# Editing a nanobody against a bacterial HEPN domain protein

The target was a bacterial HEPN domain-containing protein: MGHHVFPQRPRRRHQNSVTSSEEAQALLAGAKKRLDYARSNHESEMYGPATSLAYYAVFYAAQAVIAHHRQSAKTHRGVQNLFWQLAVEGSDFPPETARIISTLETHRLKVDYTALIEVTKEDAAEAIHQAETFVKEVTAWFQRHRPT

The starting binder was a 125-residue nanobody: QVQLVESGGGSVQAGGSLRLSCAASGYTSSINMMGWFRQAPGKEREGVAALFRRVSFTYYADSVKGRFTVSLDNAKNTVYLQMNSLKPEDTALYYCAASRKFILFWERPSRYDYWGQGTQVTVSA

This is the structural model for those sequences.
Amino acid sequence: MGHHVFPQRPRRRHQNSVTSSEEAQALLAGAKKRLDYARSNHESEMYGPATSLAYYAVFYAAQAVIAHHRQSAKTHRGVQNLFWQLAVEGSDFPPETARIISTLETHRLKVDYTALIEVTKEDAAEAIHQAETFVKEVTAWFQRHRPT
Amino acid sequence: QVQLVESGGGSVQAGGSLRLSCAASGYTSSINMMGWFRQAPGKEREGVAALFRRVSFTYYADSVKGRFTVSLDNAKNTVYLQMNSLKPEDTALYYCAASRKFILFWERPSRYDYWGQGTQVTVSA
């Protein structure tokens, strides 16, 4: 019984290590997915969750840039500091856009720590807009800095 | 309805201090957030500091952080702005503002429901 052309391997979790390029692409895709969820939550009038998802979109996009440089950070502060070092100081990422990371993290922290905060439709929309701006700039940054 | 009255403005030399007060009257139980804005001649109104009444969350513009302190006396329905180490660039008309809602983007004037008439702060070199 012979094998035919191009047999498929079993579908299980890969055992091979992930390259820095593959990790960066997965993190950026994860960021875009969180933007989709943030918009859906906003349409459903779930403004607190939409705001938190907007932050996590930014967080994953920042981590994509960090992973591209073969580095990592374990904390929100660490991601913010390392992103600034690599993308702003070490490259051409706009500083005002990079500050979106700290802005949205501060908002998420306050929303997460008290049940007394009811996020408005307008503030959730602004958080999403800022996250869209950041993810768009990260996407553009990768286009400018792809190998060849 | 809510009315806000600022006081405590004046003239001071650079490095000096002033304390602004904003007394709220009327239906003050509806207010959840209070803040301070300022406007220098020829400039847009900008957020300076804000406070969420339900928990002691405070916010500061980067330009005033470490120098200004916002605080609240709930018994008097009065918010304060302690301004230390004043600089000539702090010269402005200072406004008190209040909102019935928590405002996440606290520096946006359009988010606030009630406004005072303003009190002038002048800092000479």

All structures and outcomes here were computed, not measured. Numbering runs sequentially along each chain, without an antibody scheme.

The nanobody began with CDR3 against a helical surface. Its L104 and F105 lay on the target's H107 and D123, with F105 also reaching E126, A127 and Q130, while R108 and R111 formed salt bridges to E126 and D123. CDR2's F52, R54, F57 and Y59, along with CDR3's F102, covered the target's stretch from K110 to I117. Each variant was built on, and compared with, the best design so far, called the reference.

1. R54S and F57S appeared to compromise predicted binding. In CDR2, R54 had rested on the target's L116, and F57 on K110, T114 and I117. Serines offer much less surface, but the variant could not be placed reliably, leaving the cause uncertain.

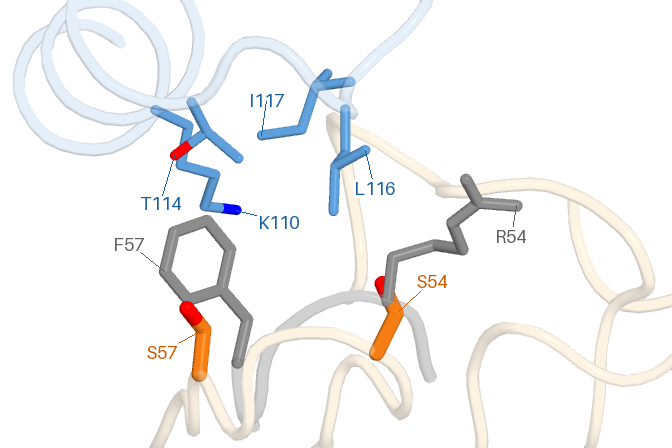
F57S and R54S near the target's K110, T114, L116 and I117, with old side chains gray, new ones orange and target residues blue. These views use one predicted model apiece and draw its polar contacts as dashes; only those that persist from model to model count as bonds in the text.

2. Under F52G and F57L, the modelled interface became weaker. Both CDR2 rings had touched the target's I117. No dependable structure emerged, though removing a whole side chain at 52 may have cost packing or loosened the loop.

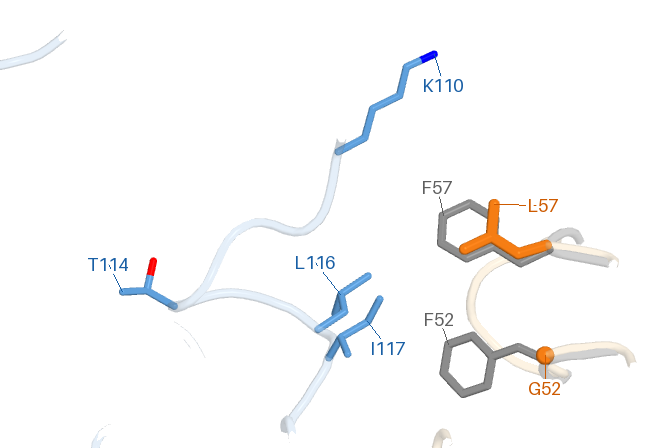
F57L and F52G beside the target's K110, T114, L116 and I117.

3. Given T58S and F105K, the binder was predicted to bind far less readily. T58 had only grazed the target's K110, whereas F105 had spread across the helical surface. The binding geometry was unresolved, but a flexible, charged lysine seems a poor substitute for that flat ring.

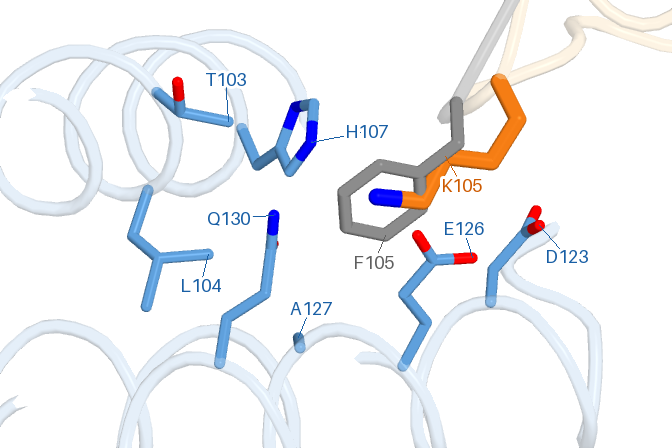
F105K with the target's H107, D123, E126, A127 and Q130.

4. The variant carrying F57D and F105Y outperformed the reference in predicted binding. Y105 kept most of the ring's packing and added hydrogen bonds to the target's Q130 and the backbone of A127, a plausible source of the gain. D57 made no lasting contact, so F57's packing was dispensable here. Both edits were kept.

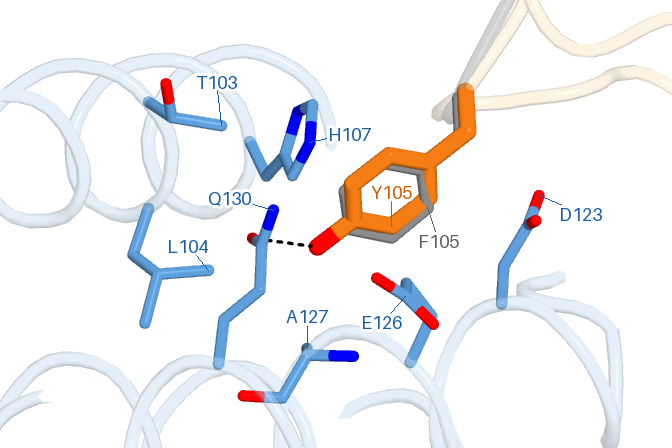
F105Y with the target's H107, D123, E126, A127 and Q130.

5. With R54F and Y105T introduced, computed affinity fell sharply. R54's contact with the target's L116 was also at stake, and no reliable placement was found. Threonine has a hydroxyl, but is probably too short to reproduce tyrosine's packing and hydrogen bonds.

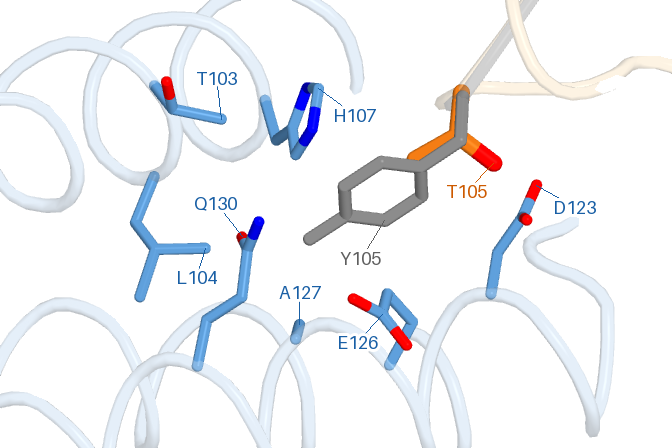
Y105T, overlaid on the earlier design's pose, near the target's H107, A127 and Q130.

6. Y59R and Y105V appeared to compromise predicted binding severely, and the complex was poorly defined. Y59 had lain against the target's K110, where arginine could bring charge repulsion. Valine at 105 offered neither a ring nor a hydroxyl.

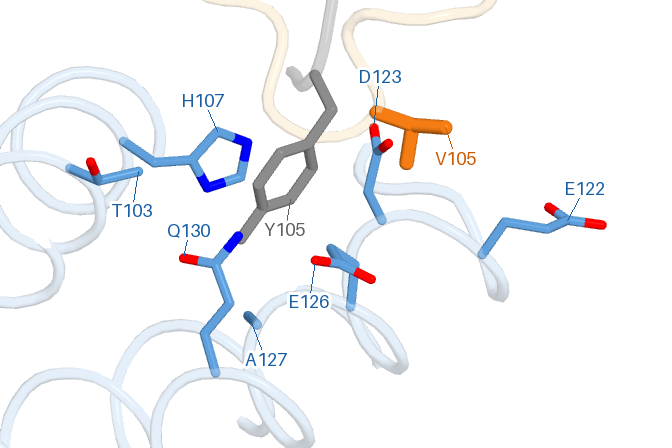
Y105V with the target's H107, D123, E126 and Q130.

7. Under D57E and K101T, the modelled interface became much weaker. D57 had no stable partner, and CDR3's K101 had leaned on the target's T120. Those modest contacts do not explain so large a loss, and the variant gave no trustworthy structure.

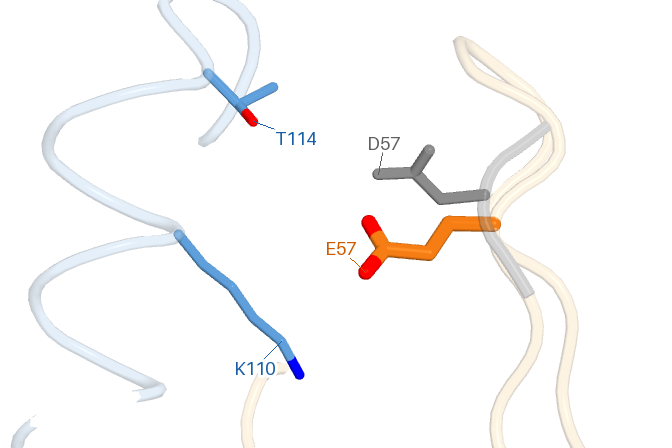
D57E near the target's K110 and T114.

8. Given F102Y and R108Y, the binder was predicted to bind more readily. Y102 stayed on the target's I117. Y108 replaced the salt bridge to E126 with a hydrogen bond while still packing there, and Y105 settled against A127. This acidic residue apparently did not require a positive partner. Both edits entered the reference.

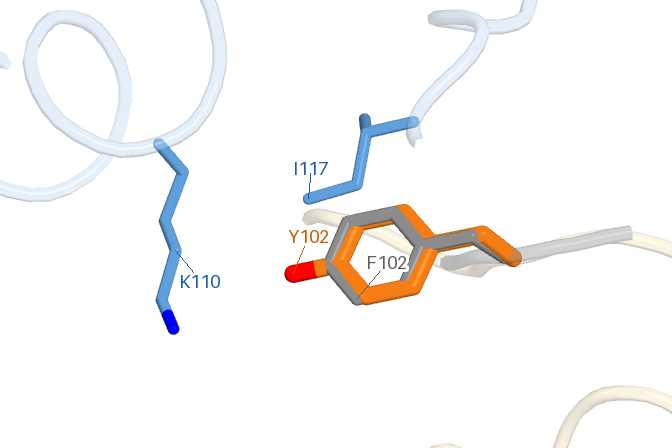
F102Y beside the target's K110 and I117.

9. The variant carrying V55T and I103S outperformed the reference in predicted binding. T55 only brushed the target's T114 and L116, but S103 turned a marginal contact with D123 into a hydrogen bond, plausibly a better match for a carboxylate. The binder's L104 gained packing on V119, while K101 eased off T120 and Y105 lost its packing on A127. Both edits were carried forward.

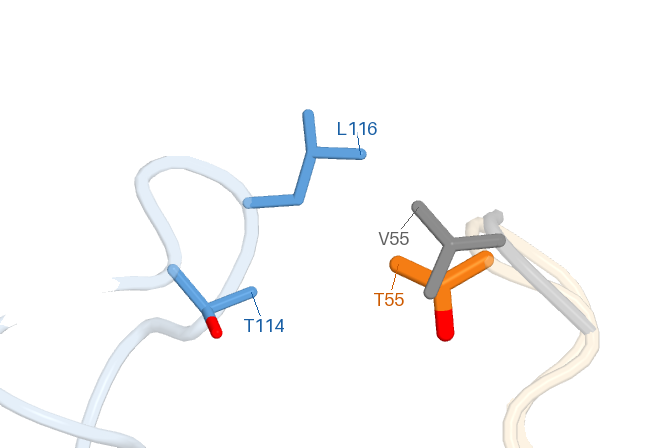
V55T beside the target's T114 and L116.

10. With T55I and Y108H introduced, computed affinity fell steeply. I55 packed against the target's L116 and I117, and F52 gained contact with I117, but R54 left L116. H108 still touched E126 without tyrosine's hydrogen bond. The extra hydrophobic contact apparently could not offset the losses.

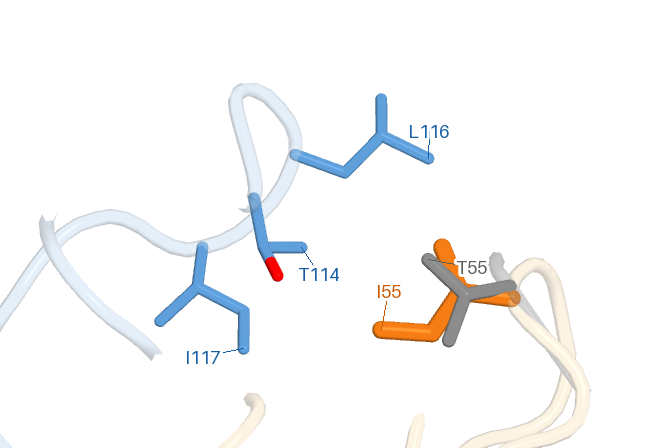
T55I with the target's T114, L116 and I117.

11. Y102D and Y105S appeared to compromise predicted binding badly, leaving no credible placement. Both CDR3 rings were gone. Aspartate is an unlikely partner for the target's hydrophobic I117, and serine probably could not span the surface from H107 to Q130.

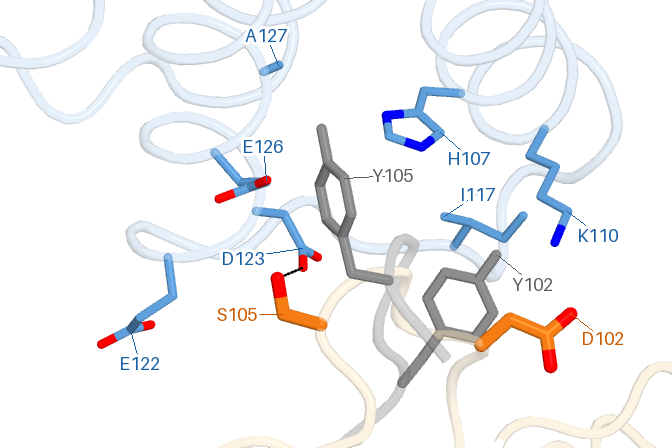
Y105S and Y102D near the target's H107, I117, D123 and E126.

12. Under S103G and R111Y, the modelled interface became much weaker. S103 had hydrogen-bonded to the target's D123, and R111 had supplied its salt bridge. The new arrangement was uncertain, but giving up both polar partners likely left that carboxylate poorly satisfied.

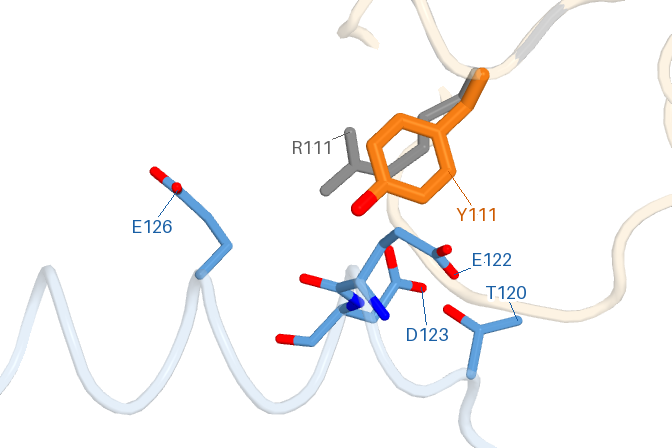
R111Y, overlaid on the earlier design's pose, near the target's E122, D123 and E126.

13. Given R54M and Y108H, the binder was predicted to bind far less readily. M54 scarcely reached the target's L116, and H108 scarcely reached E126. As in variant 10, histidine made no hydrogen bond there, perhaps because it is shorter than tyrosine, though both variants also lost packing at 54.

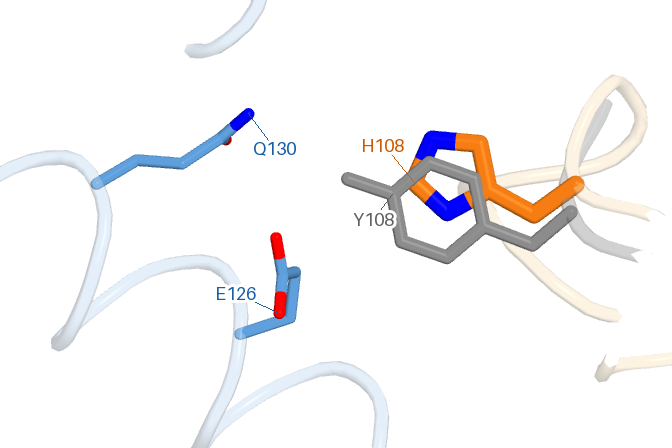
Y108H with the target's E126 and Q130.

14. The variant carrying K101H and Y105T fell far short of the reference in predicted binding and could not be positioned with confidence. K101 had only skimmed the target's T120. Threonine at 105 had now accompanied a large loss with different partner edits, pointing to the missing ring.

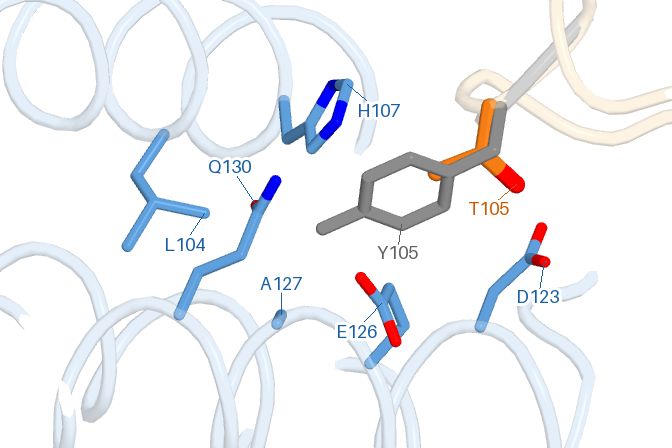
Y105T, overlaid on the earlier design's pose, near the target's H107, D123 and Q130.

15. With Y105N and R111N introduced, computed affinity fell heavily, and no clear binding mode remained. Asparagine can form hydrogen bonds, but it presumably replaced neither Y105's broad packing nor R111's charge pairing with the target's D123.

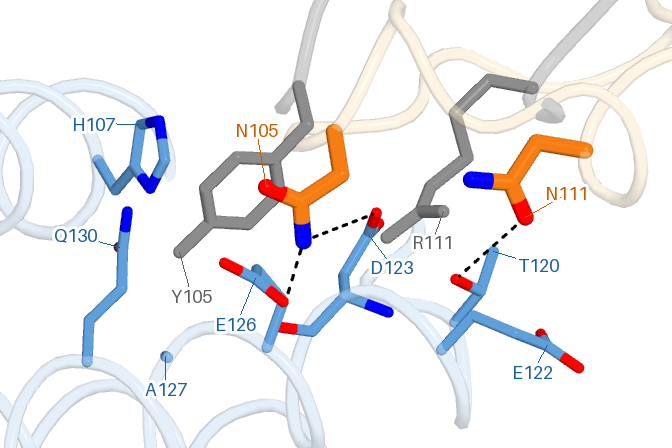
Y105N and R111N near the target's H107, D123, E126 and Q130.

16. Y59D and Y102Q appeared to compromise predicted binding. D59 formed a salt bridge to the target's K110, and both Y105 and the backbone of the binder's L104 gained hydrogen bonds to H107. However, Q102 left I117 for glancing contacts, and R54 came off L116. The new polar links seemed worth less than the lost packing.

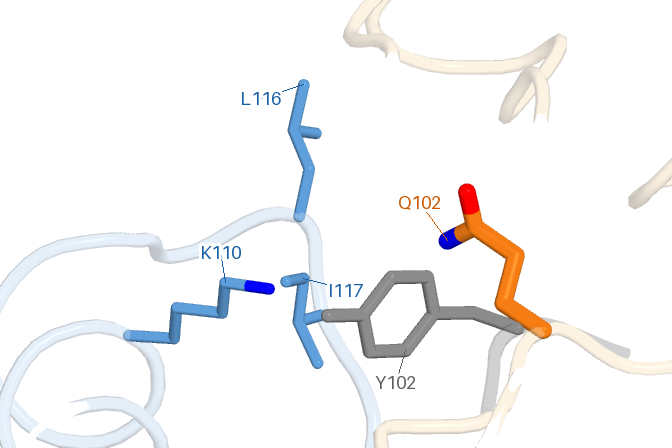
Y102Q with the target's K110, L116 and I117.

17. Under T55V and Y105F, the modelled interface became much weaker. F105 kept the ring's packing but lost the hydrogen bonds to the target's A127 and Q130. V55 packed on T114 and L116, and F52 on I117, while R54 lost L116. The binder's L104 gained a backbone hydrogen bond to H107 but stopped packing on D123.

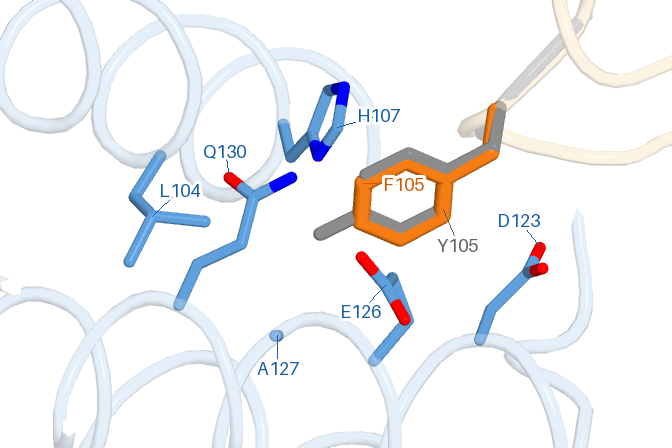
Y105F with the target's H107, D123, A127 and Q130.

18. Given M33L and Y105F, the binder was predicted to bind less readily. CDR1 position 33 had no consistent target contact before or after. F105 packed broadly but again lacked tyrosine's hydrogen bonds, and new ones from Y108 to the target's Q130 and from the binder's L104 backbone to H107 did not compensate. This gave the clearest support for the hydroxyl at 105, although M33L could have acted indirectly.

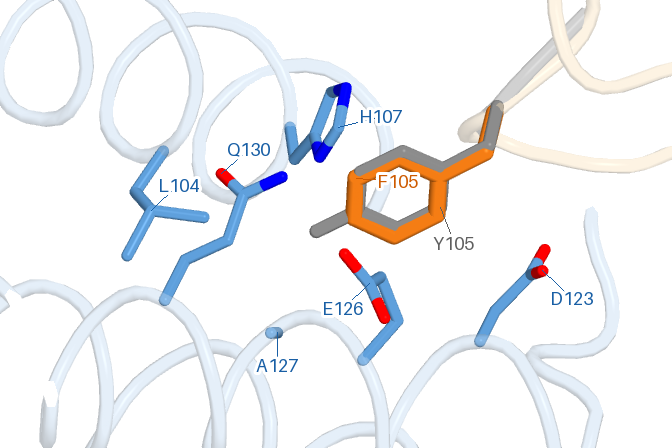
Y105F with the target's H107, E126, A127 and Q130.

The best design overall was variant 9, carrying V55T, F57D, F102Y, I103S, F105Y and R108Y. Its interface was modelled with confidence, and its predicted binding was far better than the start's.

Final sequence: QVQLVESGGGSVQAGGSLRLSCAASGYTSSINMMGWFRQAPGKEREGVAALFRRTSDTYYADSVKGRFTVSLDNAKNTVYLQMNSLKPEDTALYYCAASRKYSLYWEYPSRYDYWGQGTQVTVSA

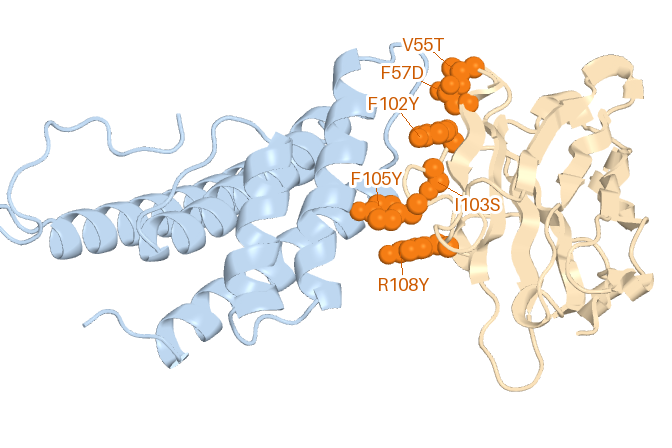
The final complex, with the target pale blue, the binder pale orange and side chains that differ from the start as orange spheres.

Because edits came in pairs, preferences at single positions remain inferences. The predictions favored an interface carried mainly by CDR3, with tyrosine at 105 lying across the target's H107, D123 and E126 and hydrogen-bonding to Q130 and the A127 backbone. Beside it, the binder's L104, never edited, supplied hydrophobic packing and a backbone hydrogen bond to D123. That aspartate was best served by a small hydrogen-bond donor at 103 and arginine at 111. The target's E126 suited tyrosine at 108, and I117 an aromatic ring at 102. In CDR2, the favored design kept R54 on L116 and Y59 on K110, with small polar residues at 55 and 57.

The predictions argued most consistently against a non-aromatic residue at 105, and also against histidine at 108, replacing R111, or trading the ring at 102 for a polar side chain. Added hydrophobic contact at 55 was disfavored in the variants tried, both of which also lost R54's hold on the target's L116.